Binder edits against a DUF1857 domain-containing protein

How does a small protein cover a greasy surface that has polar edges? This site on a DUF1857 domain-containing protein from Actinomycetes combines a strand, whose backbone offers hydrogen bonds, with neighboring helical surface where nonpolar side chains lie among arginines. A binder has to accommodate both in a single pose.

The target sequence is: MTVLSWTVPLRRPEDEATPAGLTREGVWRSMRHKAEAPAAFVPYIAECTVLESTDEGMVREIRYSAETRGGGSIRERVVYEPEHGRMTFLPDGDPDVTEIVNEVGEDGEGGFAFTLRGTLSRAADRKALSEPEFLPGISRLFAESLRTIVAATVEEHADAA

The starting design, a 63-residue minibinder, is: MTIEEKGEIAESIVKEFAAKSIIDDPFRLEIYLILDNPDTLVIYDLVYKGGKISMSVSIEEVN

The predicted pose of the binder on its target:
Amino acid sequence: MTVLSWTVPLRRPEDEATPAGLTREGVWRSMRHKAEAPAAFVPYIAECTVLESTDEGMVREIRYSAETRGGGSIRERVVYEPEHGRMTFLPDGDPDVTEIVNEVGEDGEGGFAFTLRGTLSRAADRKALSEPEFLPGISRLFAESLRTIVAATVEEHADAA
Amino acid sequence: MTIEEKGEIAESIVKEFAAKSIIDDPFRLEIYLILDNPDTLVIYDLVYKGGKISMSVSIEEVN
């Protein structure tokens, strides 16, 4: 089993502090906004259709850009755990990824940190062990997603000043 | 690939992320990797701060 887990501060690189209006509920709203309409944020996502939506989660279908994963589509179940600030993405039929978790937590200094954790498939374990470009390649997809949620969250709260 | 070679890959991943994001704040990457021997878990724990990468490698037997 291979897991990659990133933890980053929720602030812009040029800022020394978390935006004054940023709250746990605000971060959760930004996470929901990006999850429901990821094509506006994530460059490698061409389209997203929400097939089902409830307070407990959603089912969505994502079409990748032509340059990414052959321009294919994938269906994902998304599970909401707002009391833990956690959102879990379960891609159906992804050959490499079994689960992605997005989680917001407090950084211990009055700000927030965001975690993106990807759990890879059993087939991908062999690639991670034997192919030098596999982990860097899949990490670029995770990193792009991570950068966009951080940027979107900070921008949605910057106008409070 | 050896544990050391995988560690070098992990460092390159962190360097690429930092360079593209122009981040001067601390961030962390953890990689959990189970070797072909199912009794062995390798954990790469990388912290980026101030242009420097600190890496800790832990190896655990699960039995």
């Amino acid at each position: 089993m291979t897991v990659l887990s990133w933890t980053v501060p929720l602030r812009r690189p040029e800022d020394e502090a978390t935006p004054a209006g940023l709250t746990r509920e605000g971060v959760w709203r930004s996470m929901r906004h990006k999850a429901e309409a990821p094509a506006a944020f994530v460059p490698y996502i061409a389209e997203c259709t929400v097939l089902e939506s409830t307070d407990e989660g959603m089912v969505r279908e994502i079409r990748y850009s032509a340059e990414t994963r052959g321009g294919g589509s994938i269906r994902e179940r998304v599970v909401y755990e707002p009391e833990h600030g956690r959102m879990t993405f379960l891609p159906d039929g992804d050959p490499d990824v079994t689960e992605i978790v997005n989680e917001v937590g407090e950084d211990g200094e009055g700000g927030f940190a965001f975690t993106l954790r990807g759990t890879l498939s059993r087939a991908a374990d062999r690639k991670a062990l034997s192919e030098p470009e596999f982990l860097p390649g899949i990490s670029r997809l995770f990193a792009e997603s991570l950068r966009t949620i951080v940027a979107a969250t900070v921008e949605e709260h910057a106008d409070a000043a | 690939m050896t544990i050391e070679e995988k560690g070098e890959i992990a460092e390159s991943i962190v360097k690429e992320f930092a360079a593209k994001s122009i981040i001067d704040d601390p961030f962390r990457l953890e990689i959990y990797l189970i070797l072909d021997n199912p009794d062995t878990l390798v954990i790469y724990d990388l912290v980026y701060k101030g242009g420097k990468i600190s890496m800790s490698v832990s190896i655990e037997e699960v039995n």

All structures here are predicted, and each verdict on binding is computed from the modelled interface, not measured. The starting design lays its first strand along the target's strand and its first helix against the target's helical surface. Each candidate is made from the incumbent, the best design so far, and its edits carry forward only if it takes the incumbent's place.

1. What happens with Phe17→Leu in the binder's helix, Ser21→Trp in the following loop and Tyr32→Trp in the first strand? The candidate is a much poorer predicted binder. Phe17 lies against the target's Trp6, Val8, Ala143, Leu146 and Arg147, whereas leucine meets Trp6, Arg140 and Ala143. The new Trp21 reaches target Val8 and Arg147, and Trp32 keeps tyrosine's contacts with target Val3. A smaller side chain at 17 may underfill the pocket, though the three edits cannot be separated.

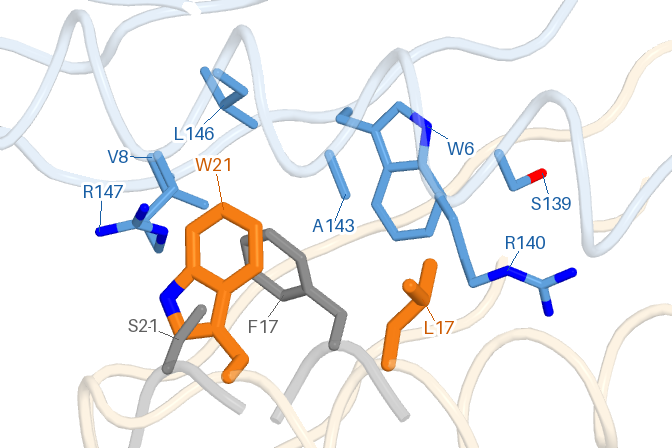
Phe17→Leu and Ser21→Trp, with old side chains gray, new ones orange and target residues, including Trp6, Val8, Ala143 and Arg147, blue. The close-ups each come from a single predicted structure, whose polar contacts are dashed; the discussion ignores those that don't recur across predictions.

2. How does the binder fare with Glu16→Gln in the helix, Ser21→Glu and Tyr32→His? It is a poorer predicted binder. Glutamine has no charge and gives up the salt bridge to target Arg140, while Glu21 finds no lasting partner. His32 keeps the backbone hydrogen bond to target Val3 but loses tyrosine's packing there. No single edit can be blamed.

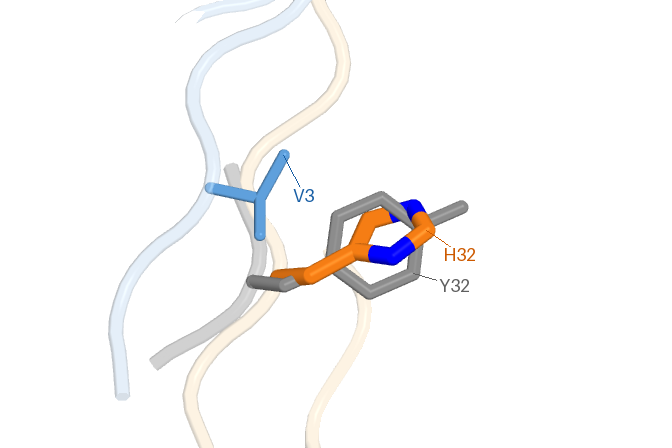
Tyr32→His beside the target's Val3.

3. What comes of Tyr32→Pro together with the loop edits Ile23→Val and Ile34→Ser? The result is a better predicted binder, and all three edits enter the new incumbent. Positions 32 and 34 lose their backbone hydrogen bonds to target Val3 and Met1, and the pose shifts. Pro32 now rests on target Asp125, Val23 on target Val8 and Ile9 on target Leu135. Proline has no backbone NH to donate, so it may discourage the old strand pairing in favor of another fit.

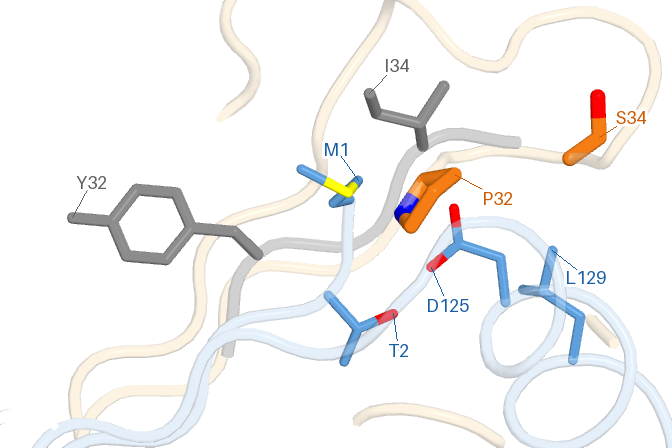
Tyr32→Pro and Ile34→Ser near target Met1, Thr2, Asp125 and Leu129, with the old binder laid onto the new pose.

4. What do Phe17→Ile and the loop edit Asp39→Ala do? They give a much poorer predicted binder. In the incumbent, Phe17 sits among target Trp6, Ala143 and Leu146, while Asp39 only grazes target Arg122. The candidate cannot be placed reliably, so there are no new contacts to compare. Loss of the ring is the likelier cause, but it is not isolated.

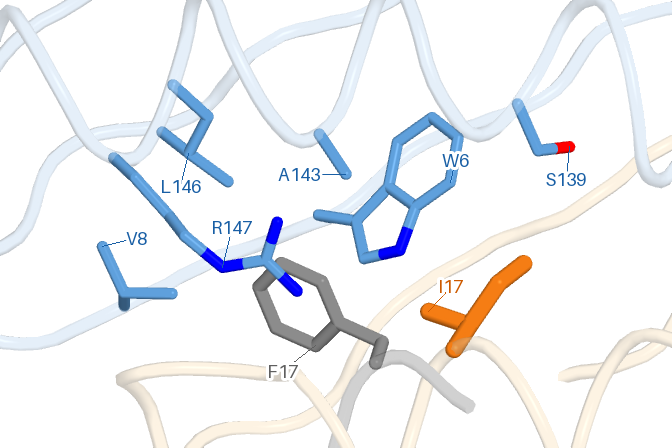
Phe17→Ile laid onto the earlier design's pose, among target Trp6, Val8, Ala143 and Leu146.

5. Where do Phe17→Arg and, in the first strand, Phe27→Glu leave the design? It is a far poorer predicted binder. Arg17 still meets target Trp6 and Ala143 but misses Leu146. Phe27 covers target Leu4 and Trp6, whereas glutamate merely brushes Ser5. Both edits bring charge to nonpolar surface, which probably offers little return for stripping away water.

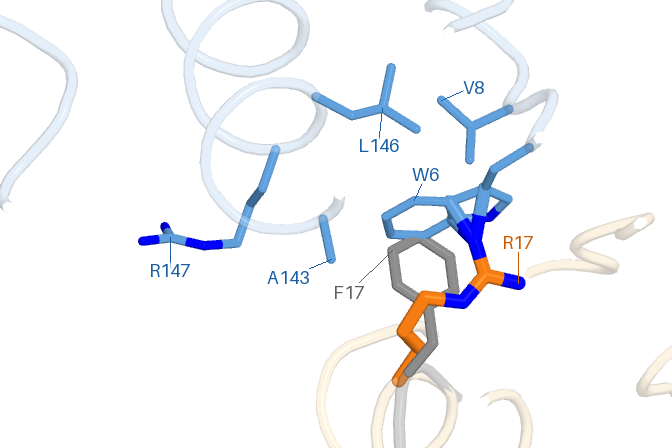
Phe17→Arg among target Trp6, Val8, Ala143, Leu146 and Arg147.

6. What is the effect of Ile13→Gln, alone, in the helix? This candidate is a much poorer predicted binder. Isoleucine fits against target Leu135, Pro136 and Ser139, while glutamine only skims Pro132. The binder's Met1 and Lys6 also leave target Leu129. A polar amide appears ill suited to this patch, with effects that spread along the helix.

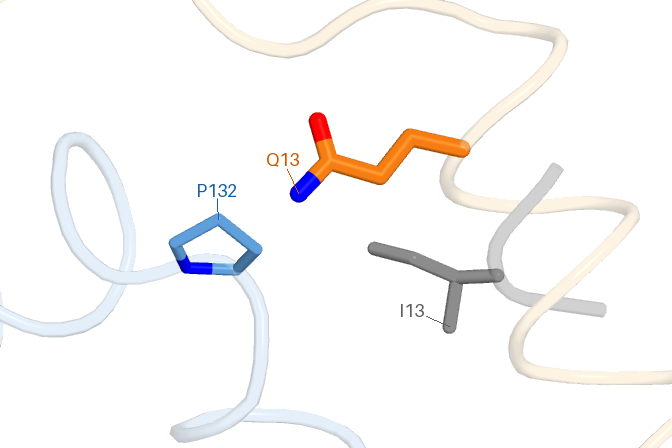
Ile13→Gln near target Pro132, with the old binder laid onto the new pose.

7. How do Lys20→Gln in the helix and Leu33→Phe in a loop compare with the incumbent? They make a comparable predicted binder and are not kept. Lys20 has no consistent partner, and glutamine only just reaches target Ala143. Either side chain at 33 makes glancing contact with target Leu129, so both positions seem peripheral in this pose.

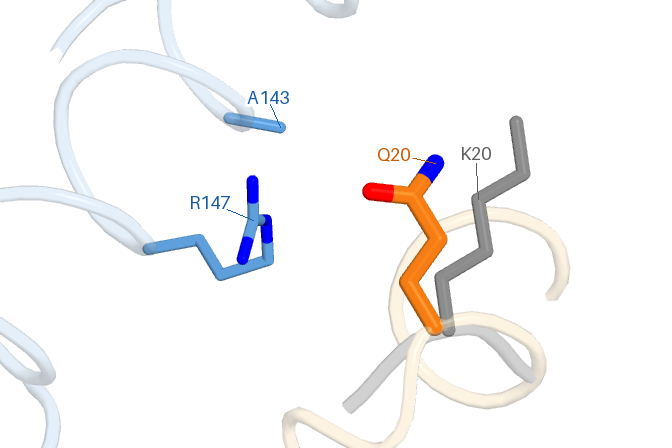
Lys20→Gln near target Ala143 and Arg147.

8. What follows from Ile31→Arg in the first strand? A far poorer predicted binder results. Isoleucine spans Thr2 on the target's strand and Ala128 and Leu129 on its helix, but arginine retains only Thr2. The binder's own helix loses contacts too. A compact nonpolar side chain probably suits this junction better than a long, charged one.

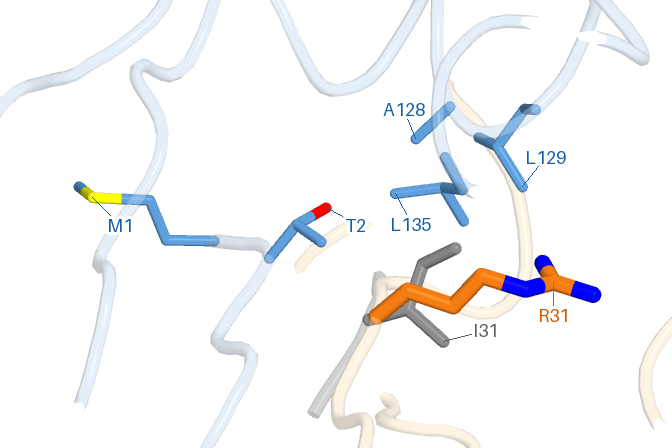
Ile31→Arg among target Thr2, Ala128, Leu129 and Leu135.

9. What does Asp25→Pro do at the start of the first strand? The candidate is a better predicted binder and becomes the incumbent. Aspartate lies against target Thr7 and Val8, proline against Trp6 and Val8, and the binder's Leu29 gains target Leu4. Removing a charge beside nonpolar residues may explain the gain, perhaps helped by a stiffer backbone.

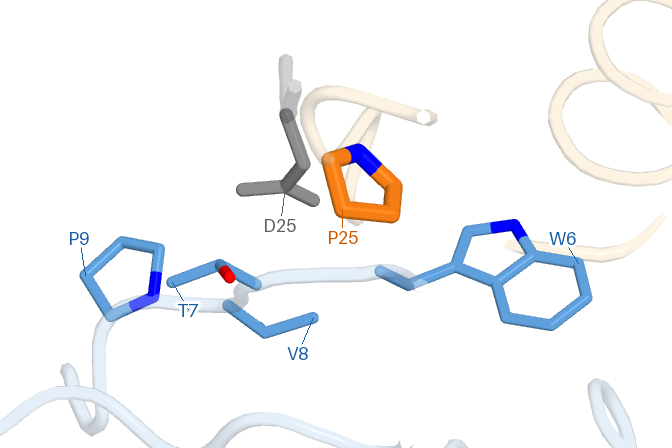
Asp25→Pro beside target Trp6, Thr7, Val8 and Pro9.

10. What if Pro32→Tyr restores the starting residue? The design is then a much poorer predicted binder. Tyrosine leaves target Asp125 and regains its backbone hydrogen bond and packing with Val3. The pose shifts again, parting binder Met1 from target Leu129 and Ser130, and Ile9 from target Leu135. This single edit shows that proline matters here, probably through the pose it favors.

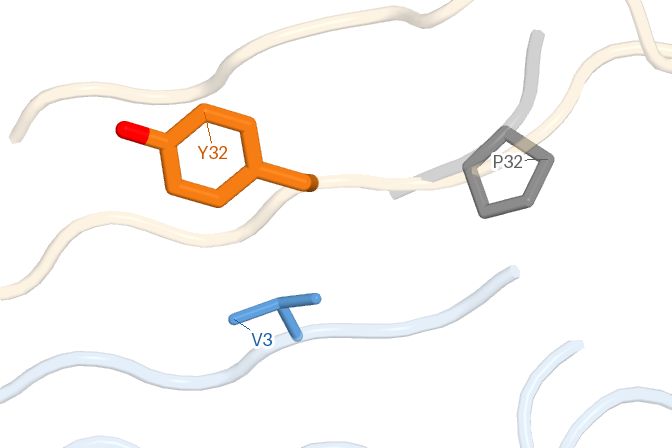
Pro32→Tyr beside target Val3, with the old binder laid onto the new pose.

11. How do the neighboring strand edits Pro25→Phe and Pro26→Tyr turn out? Together they yield a better predicted binder, and both carry forward. Phe25 keeps target Val8 but not Trp6. Tyr26 preserves the backbone hydrogen bond to target Thr7 and adds packing against it. Meanwhile, Ile13 gains target Trp6 and Phe17 gains target Val8. Aromatic residues suit strands and offer broad surfaces, either of which may help, but neither edit is tested alone.

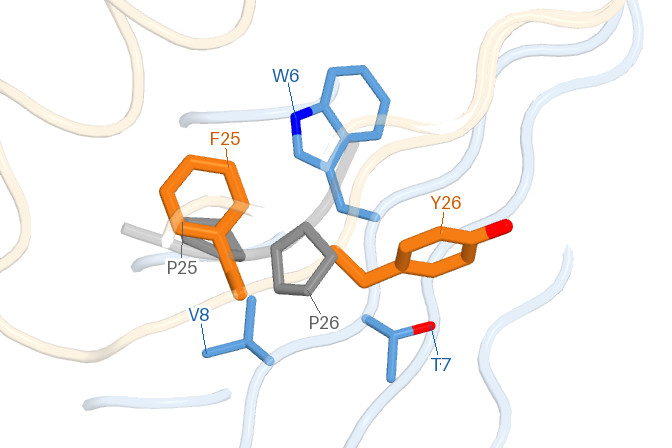
Pro25→Phe and Pro26→Tyr along target Trp6, Thr7 and Val8.

12. What results from Ile13→Met, Phe17→Trp and the loop edit Asp24→Leu? This combination is a poorer predicted binder. Met13 keeps isoleucine's partners, and Leu24 settles against target Pro9. Trp17 holds most of phenylalanine's contacts but loses target Val8, and Ile9 loses target Leu135. The larger ring may fit less well, although the contacts do not single out a cause.

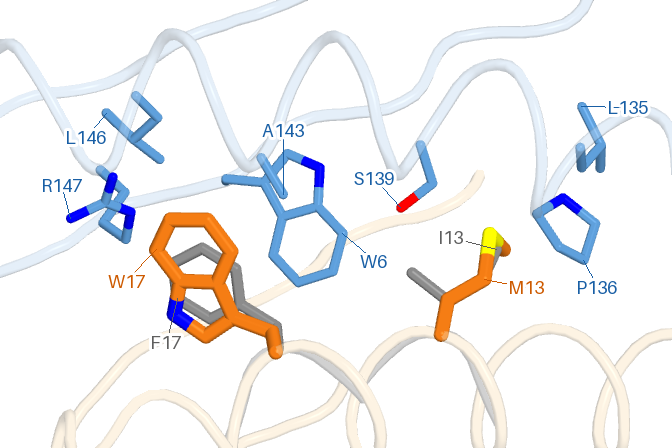
Phe17→Trp and Ile13→Met among target Trp6, Leu135, Pro136, Ala143 and Leu146.

13. And if Ile13→Met is paired with Val23→Gly? The candidate is about as good a predicted binder as the incumbent, which stays. Methionine holds target Leu135, Pro136 and Ser139 and trades Trp6 for Leu4. Glycine gives up valine's contact with target Pro9. Position 13 thus appears to accept another nonpolar shape, in contrast to glutamine.

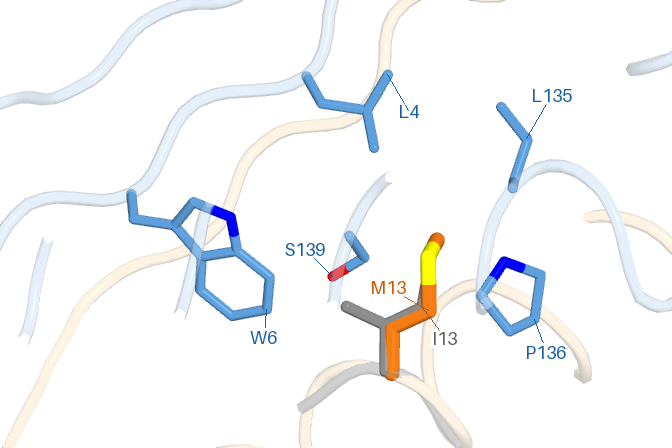
Ile13→Met among target Leu4, Trp6, Leu135, Pro136 and Ser139.

14. What does Lys20→Asn bring? It gives a similar predicted binder and is not adopted. In the incumbent, lysine touches target Arg147, putting two positive charges close together. Asparagine keeps the contact without the charge, which suggests that the repulsion costs little, perhaps because water screens it.

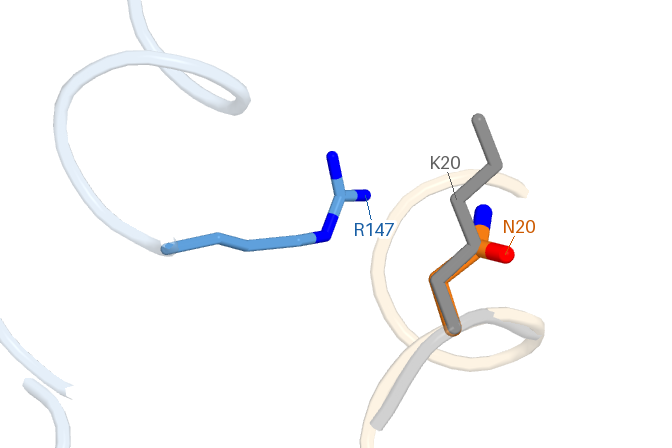
Lys20→Asn beside target Arg147.

15. How does the helix respond to Ile9→Leu? As a predicted binder the candidate is about level, so Ile9 stays. Both isomers lie against target Leu135 and Pro136. The binder's Ile13 and Leu29 shed some contacts without evident cost, and similar nonpolar bulk seems sufficient at position 9.

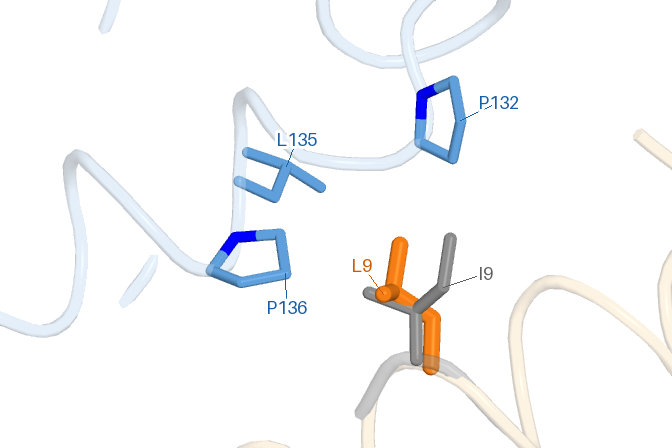
Ile9→Leu near target Pro132, Leu135 and Pro136.

16. What happens when the binder's Glu16→Gln comes by itself? The outcome is a comparable predicted binder, and the incumbent stands. Both the salt bridge and the packing with target Arg140 disappear. An exposed ion pair competes with water, which may be why this one seems dispensable in this design.

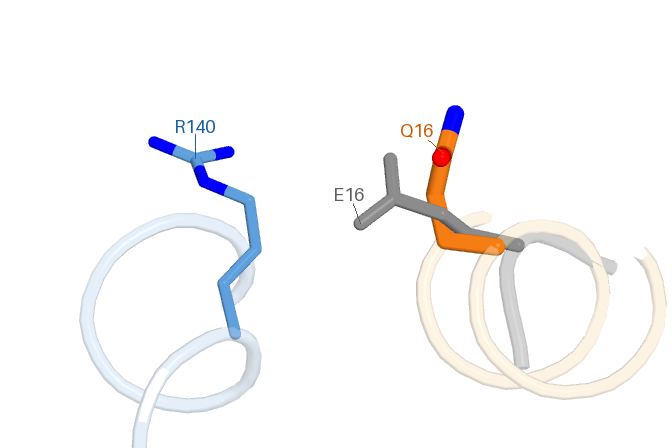
Glu16→Gln beside target Arg140.

17. What about Met1→Tyr at the binder's amino terminus? It makes a much poorer predicted binder. Methionine touches target Leu129, and tyrosine adds Ser130 and Pro132, so the local contacts do not explain the drop. Farther away, Ile13 loses target Trp6 and Phe17 loses target Arg147. The rigid ring may nudge the helix out of place, but that is uncertain.

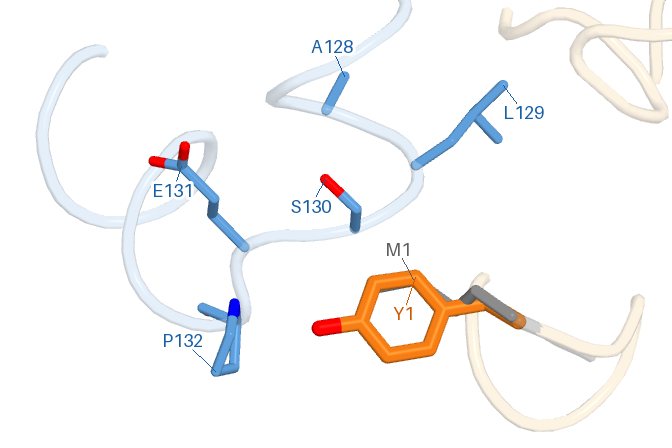
Met1→Tyr near target Leu129, Ser130 and Pro132.

18. How do Ile22→Asn in a loop and Leu41→Lys in the second strand fare? The candidate is an essentially equivalent predicted binder, and neither edit is kept. Isoleucine's packing against target Pro13 gives way to a faint contact with target Glu16. Leu41 hardly reaches target Met1, and lysine finds no regular partner. These fringe positions appear to tolerate polar side chains.

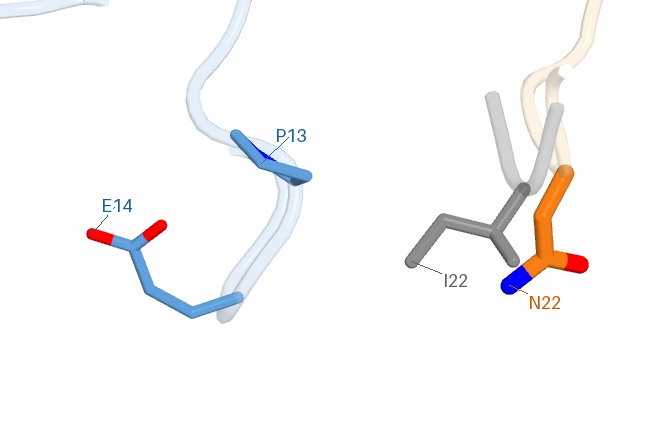
Ile22→Asn near target Pro13 and Glu14.

19. What is the effect of Glu30→Asp in the first strand with Ile22→Met and Leu35→Phe in loops? They produce a similar predicted binder, leaving the incumbent in place. Asp30 keeps the packing and backbone hydrogen bond with target Val3, a bond that needs no particular side-chain length. Met22 only brushes target Pro13 and Glu16. Phe35 retains target Arg126 but loses leucine's contacts with Asp125 and Leu129, apparently at little net cost.

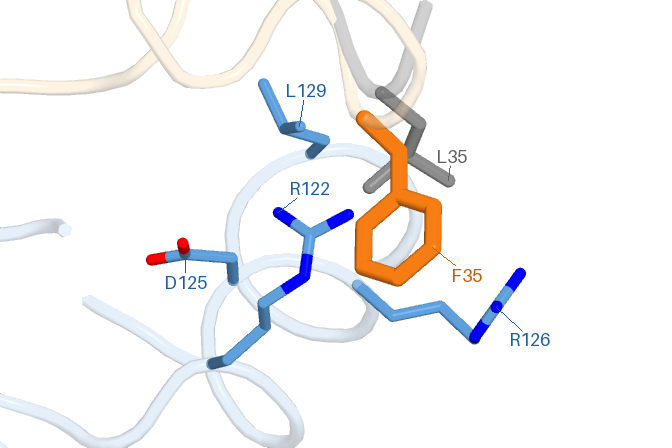
Leu35→Phe near target Arg122, Asp125, Arg126 and Leu129.

The best design overall is candidate 11, a far better predicted binder than the start, with a confidently modelled interface. Relative to the start it carries Ile23→Val, Asp25→Phe, Pro26→Tyr, Tyr32→Pro and Ile34→Ser.

Its sequence is: MTIEEKGEIAESIVKEFAAKSIVDFYFRLEIPLSLDNPDTLVIYDLVYKGGKISMSVSIEEVN

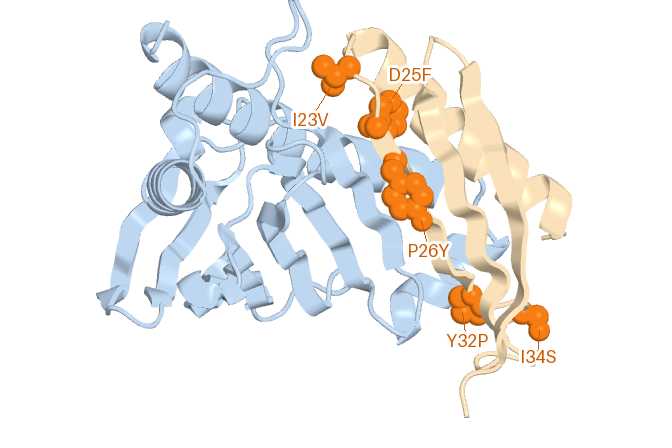
The whole final complex, with the target pale blue, the binder pale orange and side chains that differ from the start as orange spheres.

What does this target want from a binder? The predictions favor a nonpolar helix face: isoleucine or leucine at 9 and isoleucine or methionine at 13, both over target Leu135 and Pro136, and phenylalanine at 17 among target Trp6, Val8, Ala143, Leu146 and Arg147. Every candidate that replaces Phe17 is a poorer predicted binder, although each has other edits too.

Along the strand, the favored model has binder residues 26, 28 and 30 hydrogen-bonding through the backbone to target Thr7, Ser5 and Val3, a pairing shifted by two residues from the start. It has proline at 32, isoleucine at 31 between the target's strand and helix, Phe27 over target Leu4 and Trp6, and an aromatic pair at 25 and 26.

The predictions disfavor glutamine at 13, arginine at 31, charges at 17 and 27 together, and tyrosine at 1 or 32. They are largely indifferent to removing the binder's charge at 16 or 20, and to several loop edits. Matching the target's nonpolar surface in a suitable pose appears to matter more than pairing charges with its arginines.